# Designing a minibinder against a DUF2958 protein

The binder covers a surface of largely nonpolar strands, bordered by charged loops and the target's N-terminal tail. The target is a DUF2958 domain-containing protein from Alphaproteobacteria, and the binder has 69 residues and three helices.

Target sequence: MPQKLITKAIAGKLISNWDKDGDITPPVARIVSPVGGATWLLLCAKPEDPDIMFGLCDLGMGEPELGYVSLAELKAIRVPVRVRFGNENRKLGELPLERDLYFEATHPLMVYWQAAKDAGRIIEYPDKLKAAAAKLAESAGD

Starting binder: MSFMADFLRKISKKELTKEERIEAIDEVIEELEKALKEGDFYMYDDDGEEITKLYINFLKNLKKEVEKL

Here is the predicted structure of the unmutated complex.
């Protein structure tokens, strides 16, 4: 069954991360469109206004990017769902965003960012994340 | 994986009969309608009733399309 987009526990962890470095801090939550490719990896939220969050955003258009996002805006998103039936493209309705209930970050946010830049979309495969981490470590040595 | 993306993947498996797909859809609709009737909106905070209705509407439309197969 669907669950809250952001729980009280997740909000607390996002707030605690506000002043932490994305080079060493993993994202807390993964928000997804139930159809299509849009994904958000959320790192932190502003303590005095937790509606303001920061993370890695991928709208499914080949341009993942770091940035700020409003929790209220995420909650308000409605994703149209269409299916092809014969020669007709029918809209079945609209669905909200959902939280990935099985997400456990394995790397800091900036590793996910590097992997996403390389792939043109958010990628979470372990070998791709390992390669991105190695690439970042090599660049830091310069 | 989101709940709805995982559900849609499950009911799209080619091994399932039409009747099995409809039963799976009906089971989710029944749980959501119970939540709506009882006011138990665990999906979203202030907008739980609206969100529950969105899922029900989508699933009922999906069921109609599956029934045509």
């Amino acid at each position: 069954m669907p669950q809250k987009l952001i729980t009280k526990a997740i909000a607390g962890k996002l707030i605690s991360n506000w002043d932490k470095d994305g080079d060493i801090t993993p994202p807390v939550a993964r928000i997804v469109s139930p159809v299509g490719g849009a994904t958000w990896l959320l790192l932190c939220a502003k303590p005095e206004d937790p509606d303001i969050m920061f993370g890695l955003c991928d709208l499914g258009m080949g341009e993942p990017e770091l940035g700020y996002v409003s929790l209220a805006e995420l909650k308000a998103i409605r994703v149209p769902v269409r299916v092809r039936f014969g020669n007709e493209n029918r809209k079945l309705g609209e669905l909200p965003l959902e939280r990935d209930l099985y997400f456990e970050a394995t790397h800091p946010l900036m590793v996910y960012w590097q992997a996403a830049k390389d792939a043109g979309r958010i990628i979470e495969y372990p070998d791709k994340l390992k390669a991105a981490a190695a690439k970042l470590a090599e660049s830091a040595g310069d | 994986m989101s709940f709805m993306a995982d559900f849609l993947r499950k009911i799209s498996k080619k091994e399932l009969t039409k009747e099995e797909r409809i039963e799976a859809i009906d089971e989710v609709i029944e749980e959501l309608e119970k939540a709506l009737k009882e006011g138990d909106f665990y999906m979203y905070d202030d907008d739980g009733e609206e969100i529950t209705k969105l899922y029900i509407n989508f699933l009922k439309n999906l069921k109609k399309e599956v029934e045509k197969l």

Every structure and every effect on binding here is a computational prediction rather than a measurement. Each step mutates the best design so far and is compared with it.

## Helix 3 and the binder's N-terminus

Problem 1: Is the predicted effect of N57L on affinity positive, negative, or null?

Solution: Null, so it is set aside. In helix 3, N57 only grazes target L92 and G93, and leucine finds no lasting partner.

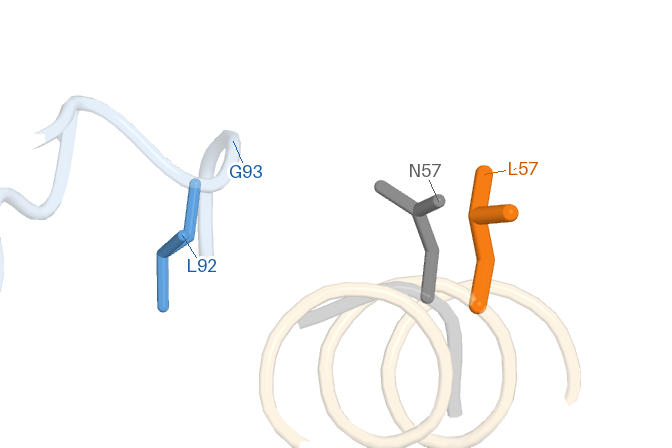
N57L is shown beside target L92 and G93, with the old side chain gray, the new one orange and target residues blue. Only one of the repeated predictions is pictured each time, with dashes for its possible hydrogen bonds; a bond that most other predictions lack is treated as absent in the text.

Problem 2: Do F3M, A5P and L62T together improve or worsen modelled binding?

Solution: They worsen it greatly and are dropped. Beforehand, F3 rests against target M1 and P2, A5 brushes target P34, and L62 meets target L92. The variant cannot be placed reliably, so its contacts are unknown. Proline may disrupt helix 1, but its effect is not isolated.

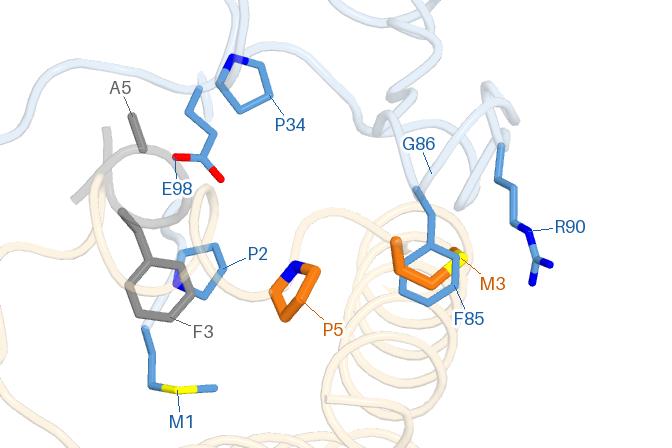
F3M and A5P are overlaid on the earlier pose, with target M1, P2, P34 and E98.

Problem 3: Would N61I, L62W and K68W be worth keeping for binding?

Solution: No, predicted binding declines sharply. All three lie in helix 3. I61 and W62 still touch target L92, but N61's hydrogen bond to its backbone disappears, as does binder F58's contact with it. W68 removes a like charge near target R90. Despite new contacts elsewhere, disturbed packing around target L92 may explain the loss.

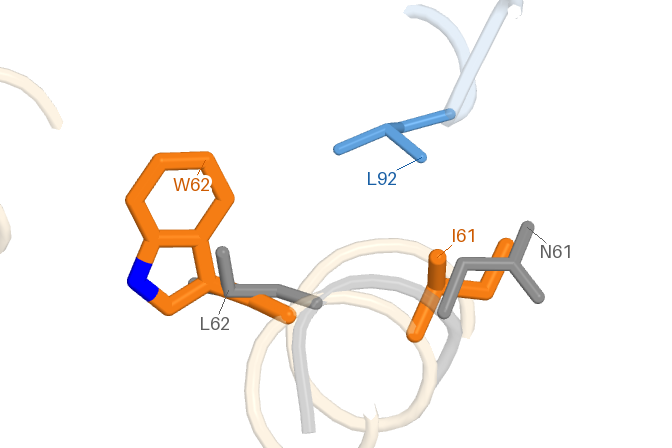
N61I and L62W are shown with target L92.

Problem 4: Is M1F expected to have a positive, negative, or null effect on affinity?

Solution: Null, and methionine stays. Either residue hydrogen-bonds to target D100 through its backbone, which probably makes the side chain less important.

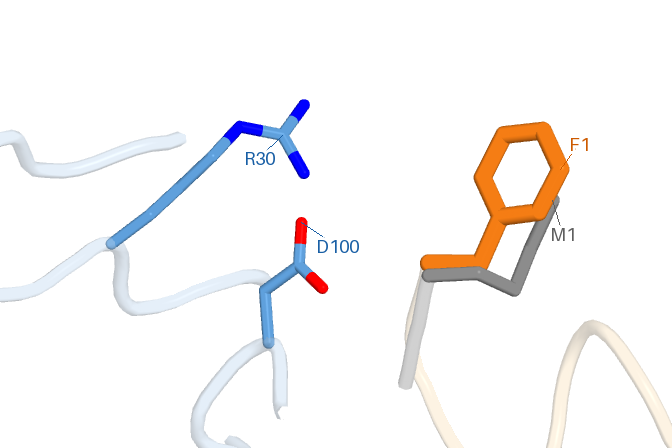
M1F is shown with target R30 and D100.

## The binder's loop and the adjoining helix 3

Problem 5: Can you tell whether Y44W, L54I and K68N improve or worsen binding?

Solution: Neither; the prediction is neutral, and they are left out. Loop residue Y44 only skims target K4, whereas tryptophan lies against target I6, L71 and K75. I54 preserves the contact with target R78, and N68 removes the like charge near target R90. The contacts do not explain why these apparent gains bring no benefit.

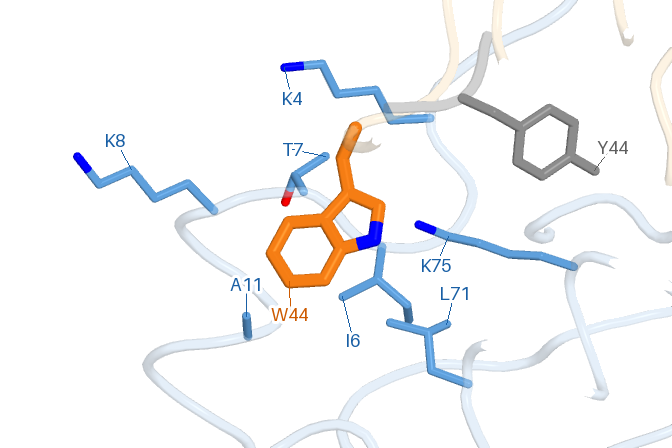
Y44W is shown with target K4, I6, L71 and K75, with the old binder overlaid on the new pose.

Problem 6: If L8A, Y44L and L54F were adopted, would they be worth keeping?

Solution: Not especially; computed binding barely changes, so they are not kept. Neither L8 nor A8 holds a target contact, and L44 skims target K4 as tyrosine does. F54 reaches target E94 as well as R78, with no net gain for the set.

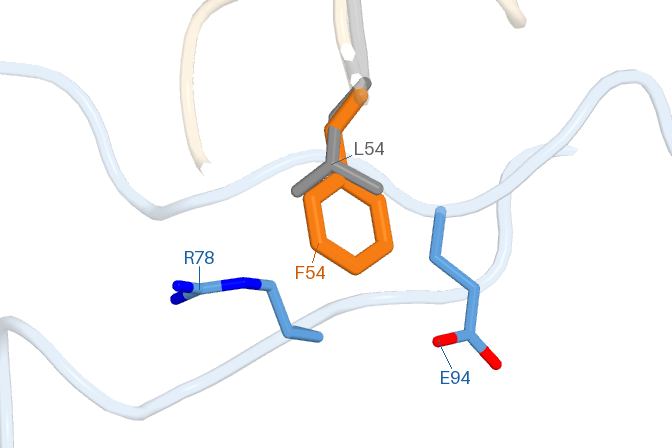
L54F is shown with target R78 and E94.

Problem 7: Is the modelled effect of D45Y on affinity positive, negative, or null?

Solution: Null, so the starting design stands. D45 leans on target K4 and forms a salt bridge with target K75, while tyrosine merely brushes K4. That bridge seems dispensable, perhaps because water competes for the charges.

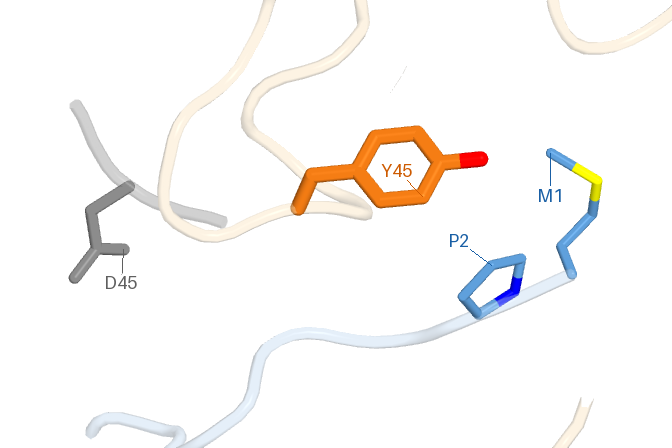
D45Y is shown with target M1 and P2, with the old binder overlaid on the new pose.

## Helix 1 and the binder's C-terminal end

Problem 8: Does L8R improve or worsen predicted binding?

Solution: It improves it, giving a new best design so far. Leucine at this helix 1 position has no stable target contact, while the longer arginine just reaches target P34, V35's neighbour, along with target V81 and V83. Elsewhere, binder M43 gains contact with target M1, and binder D47 forms a salt bridge with target R78. Since arginine touches so lightly, the benefit may come from a shift in how the binder sits.

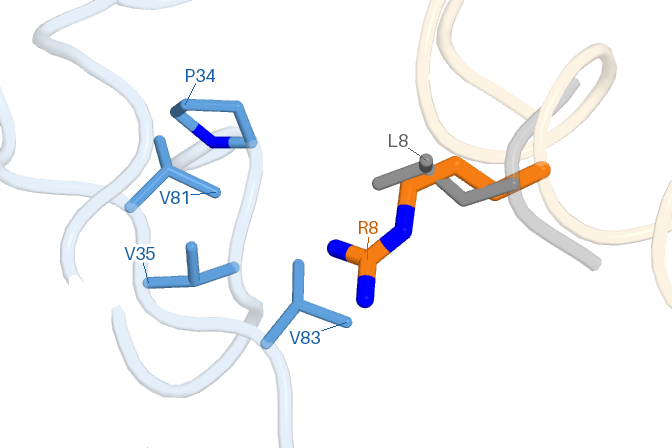
L8R is shown with target P34, V35, V81 and V83.

Problem 9: Would F3W, M4F and L69Q be worth adding?

Solution: Yes, predicted binding improves, and all three are carried forward with R8. Binder M4 lies against target L95, whereas F4 also covers target P34 and V81 and keeps the backbone hydrogen bond to target E98. W3 stays against target M1 and P2 but loses its own backbone bond to that glutamate. Q69 grazes target F85, where leucine has no stable contact. Better filling of the nonpolar patch by F4 is plausible, though the credit cannot be divided.

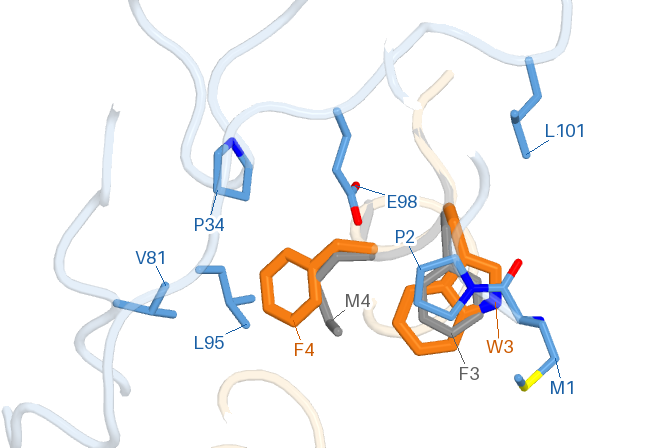
F3W and M4F are shown with target M1, P2, P34, V81, L95 and E98.

Problem 10: Is the combined effect of W3I, N61M and Q69I on affinity positive, negative, or null?

Solution: Strongly negative in the prediction, so they are discarded. I3 leaves target M1 and P2 for target L101 and a backbone bond to target E98. M61 loses the hydrogen bond and most of the contact with target L92, and I69 no longer reaches target F85. Losses at either end of the interface could contribute.

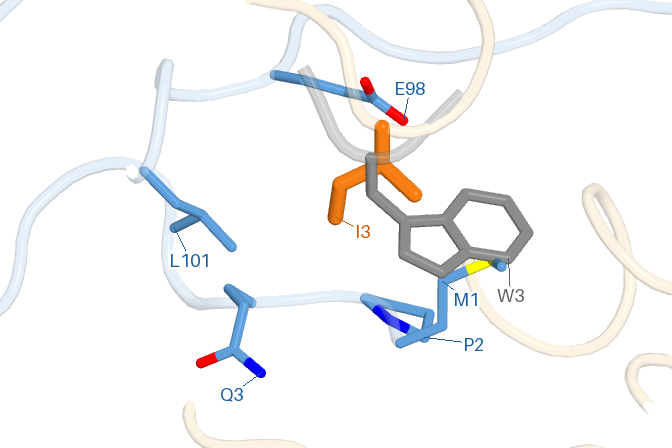
W3I is shown with target M1, P2, E98 and L101.

## The loop beside the target's tail

Problem 11: Can you tell whether Y42K, Y44F and E50Y improve or worsen binding?

Solution: They are predicted to worsen it and are not kept. Position 42 brushes target K4 either way, and F44 settles more firmly against target P2. In helix 3, Y50 replaces a salt bridge to target R78 with simple packing. The lost charge pair is a possible cause, though it is not tested alone.

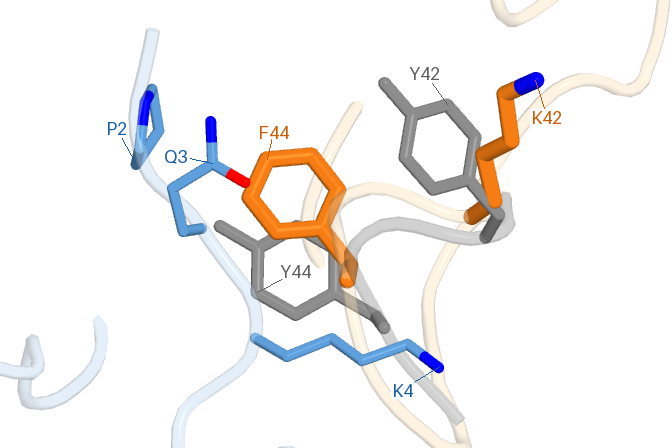
Y44F and Y42K are shown with target P2, Q3 and K4.

Problem 12: If M43F were adopted, would it be worth keeping?

Solution: No, modelled binding declines. M43 touches target M1 and makes a backbone-to-backbone hydrogen bond with target K4. Phenylalanine lies against that lysine but loses both interactions, suggesting that the rigid ring displaces the loop. Binder M1 also loses its contacts with target L101 and Y102.

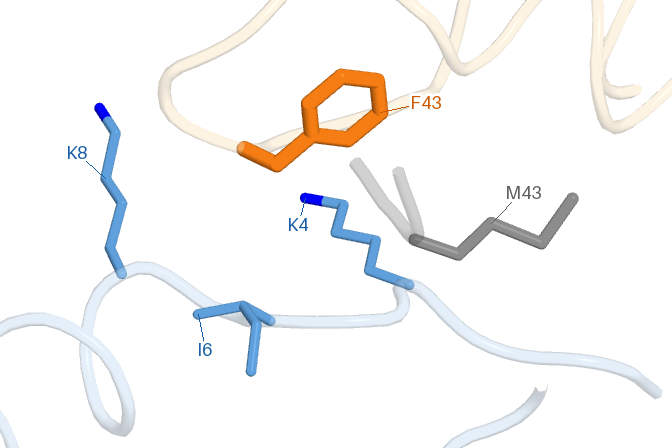
M43F is shown with target K4, I6 and K8, with the old binder overlaid on the new pose.

## The target's strands and their charged borders

Problem 13: Is the predicted effect of F4D on affinity positive, negative, or null?

Solution: Negative by a wide margin, so F4 stays. Aspartate retains the backbone bond to target E98 but gives up the packing against target P34, V81 and L95. It also brings a negative charge close to that glutamate, so repulsion probably compounds the loss.

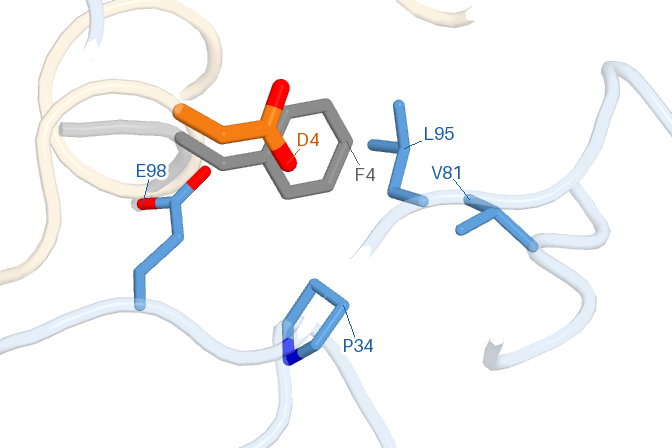
F4D is shown with target P34, V81, L95 and E98.

Problem 14: Does Q69W improve or worsen computed binding?

Solution: It worsens it and is dropped. The binder's last residue only grazes target F85 in either form, while binder F4 loses target V81 and binder F58 loses target V83. The added bulk may unsettle packing elsewhere.

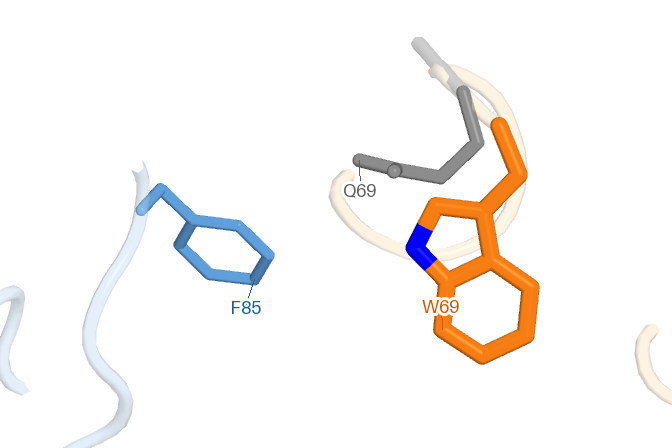
Q69W is shown with target F85.

Problem 15: Would L54D be worth keeping for binding?

Solution: No, predicted binding falls steeply. Leucine rests against target R78, and aspartate forms a salt bridge with it instead, while binder M1 loses target L101 and Y102. Isoleucine and phenylalanine are tolerated here in earlier combinations, so nonpolar contact appears to matter more than pairing the arginine's charge.

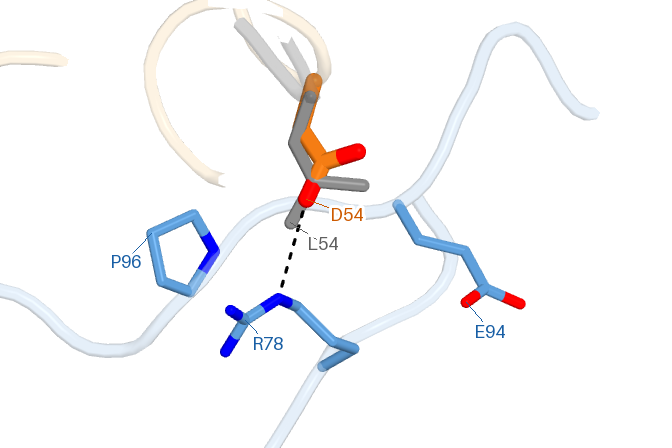
L54D is shown with target R78, E94 and P96.

Problem 16: Is Y55M expected to have a positive, negative, or null effect on affinity?

Solution: Strongly negative, so tyrosine remains. From helix 3, Y55 contacts target P2, L95 and P96 and hydrogen-bonds to target E98. Methionine keeps only the P2 contact, and binder S2 also loses its bond to target E98. A ring tipped with a hydroxyl seems well suited to this junction of nonpolar and charged surface.

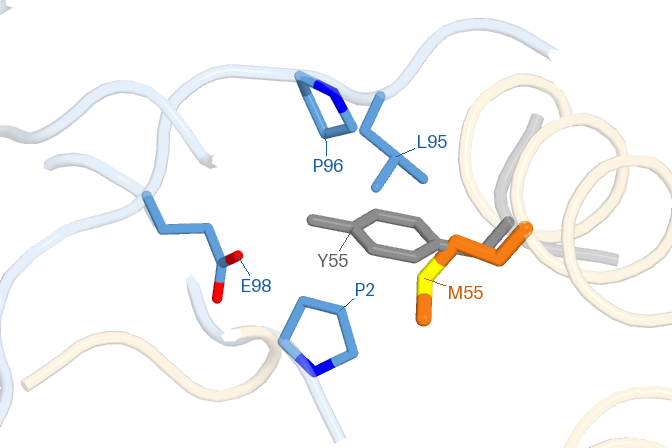
Y55M is shown with target P2, L95, P96 and E98.

Problem 17: Do A5H, L32I and Y55I improve or worsen modelled binding?

Solution: They worsen it greatly and are left out. H5 gains packing and a hydrogen bond with target P34, and I32 in helix 2 still meets target M1. However, I55 retains only target P2 among tyrosine's partners. The resemblance to Y55M makes the missing tyrosine the likeliest cause.

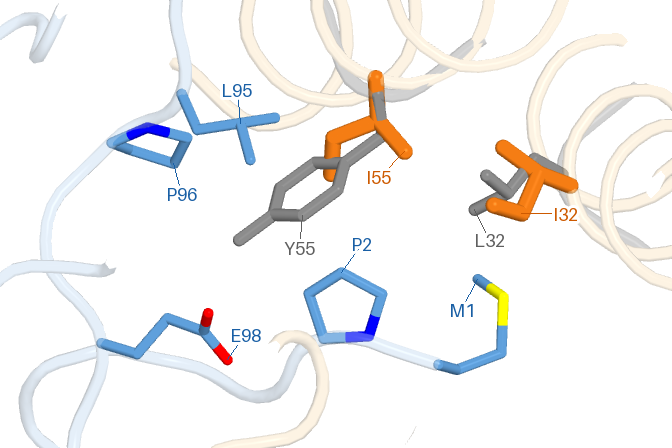
Y55I and L32I are shown with target M1, P2, L95, P96 and E98.

## The whole interface

The best design overall carries F3W, M4F, L8R and L69Q. Its interface is modelled with confidence, and it is predicted to bind far better than the start.

Final binder: MSWFADFRRKISKKELTKEERIEAIDEVIEELEKALKEGDFYMYDDDGEEITKLYINFLKNLKKEVEKQ

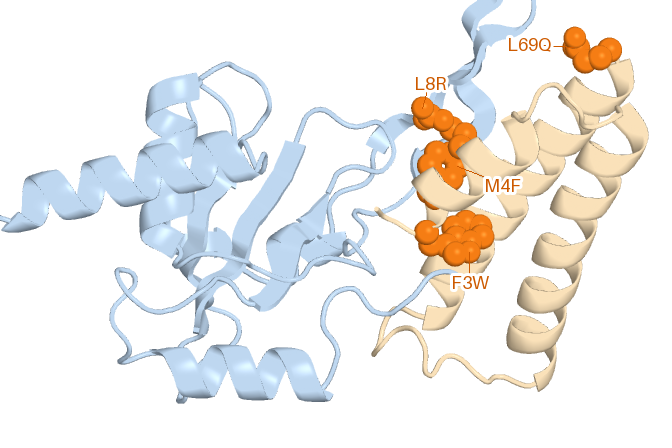
The final complex shows the target in pale blue, the binder in pale orange and the mutated side chains as orange spheres.

The predictions favor an aromatic core on the binder: W3 against the target's tail, F4 over target P34, V81 and L95, Y55 beside target P96 and E98, and F58 across the target's strands. Single mutations support F4 and Y55 directly, whereas W3 is tested only in combinations and F58 is never varied.

Around that core, they favor a nonpolar side chain at binder position 54, methionine over phenylalanine at 43, and arginine over leucine at 8. Combined mutations suggest, less firmly, keeping E50 paired with target R78, and N61 and L62 against target L92.

They disfavor aspartate at binder positions 4 and 54, even where it makes a salt bridge, as well as tryptophan at 69 and trading Y55's ring and hydroxyl for a smaller nonpolar side chain.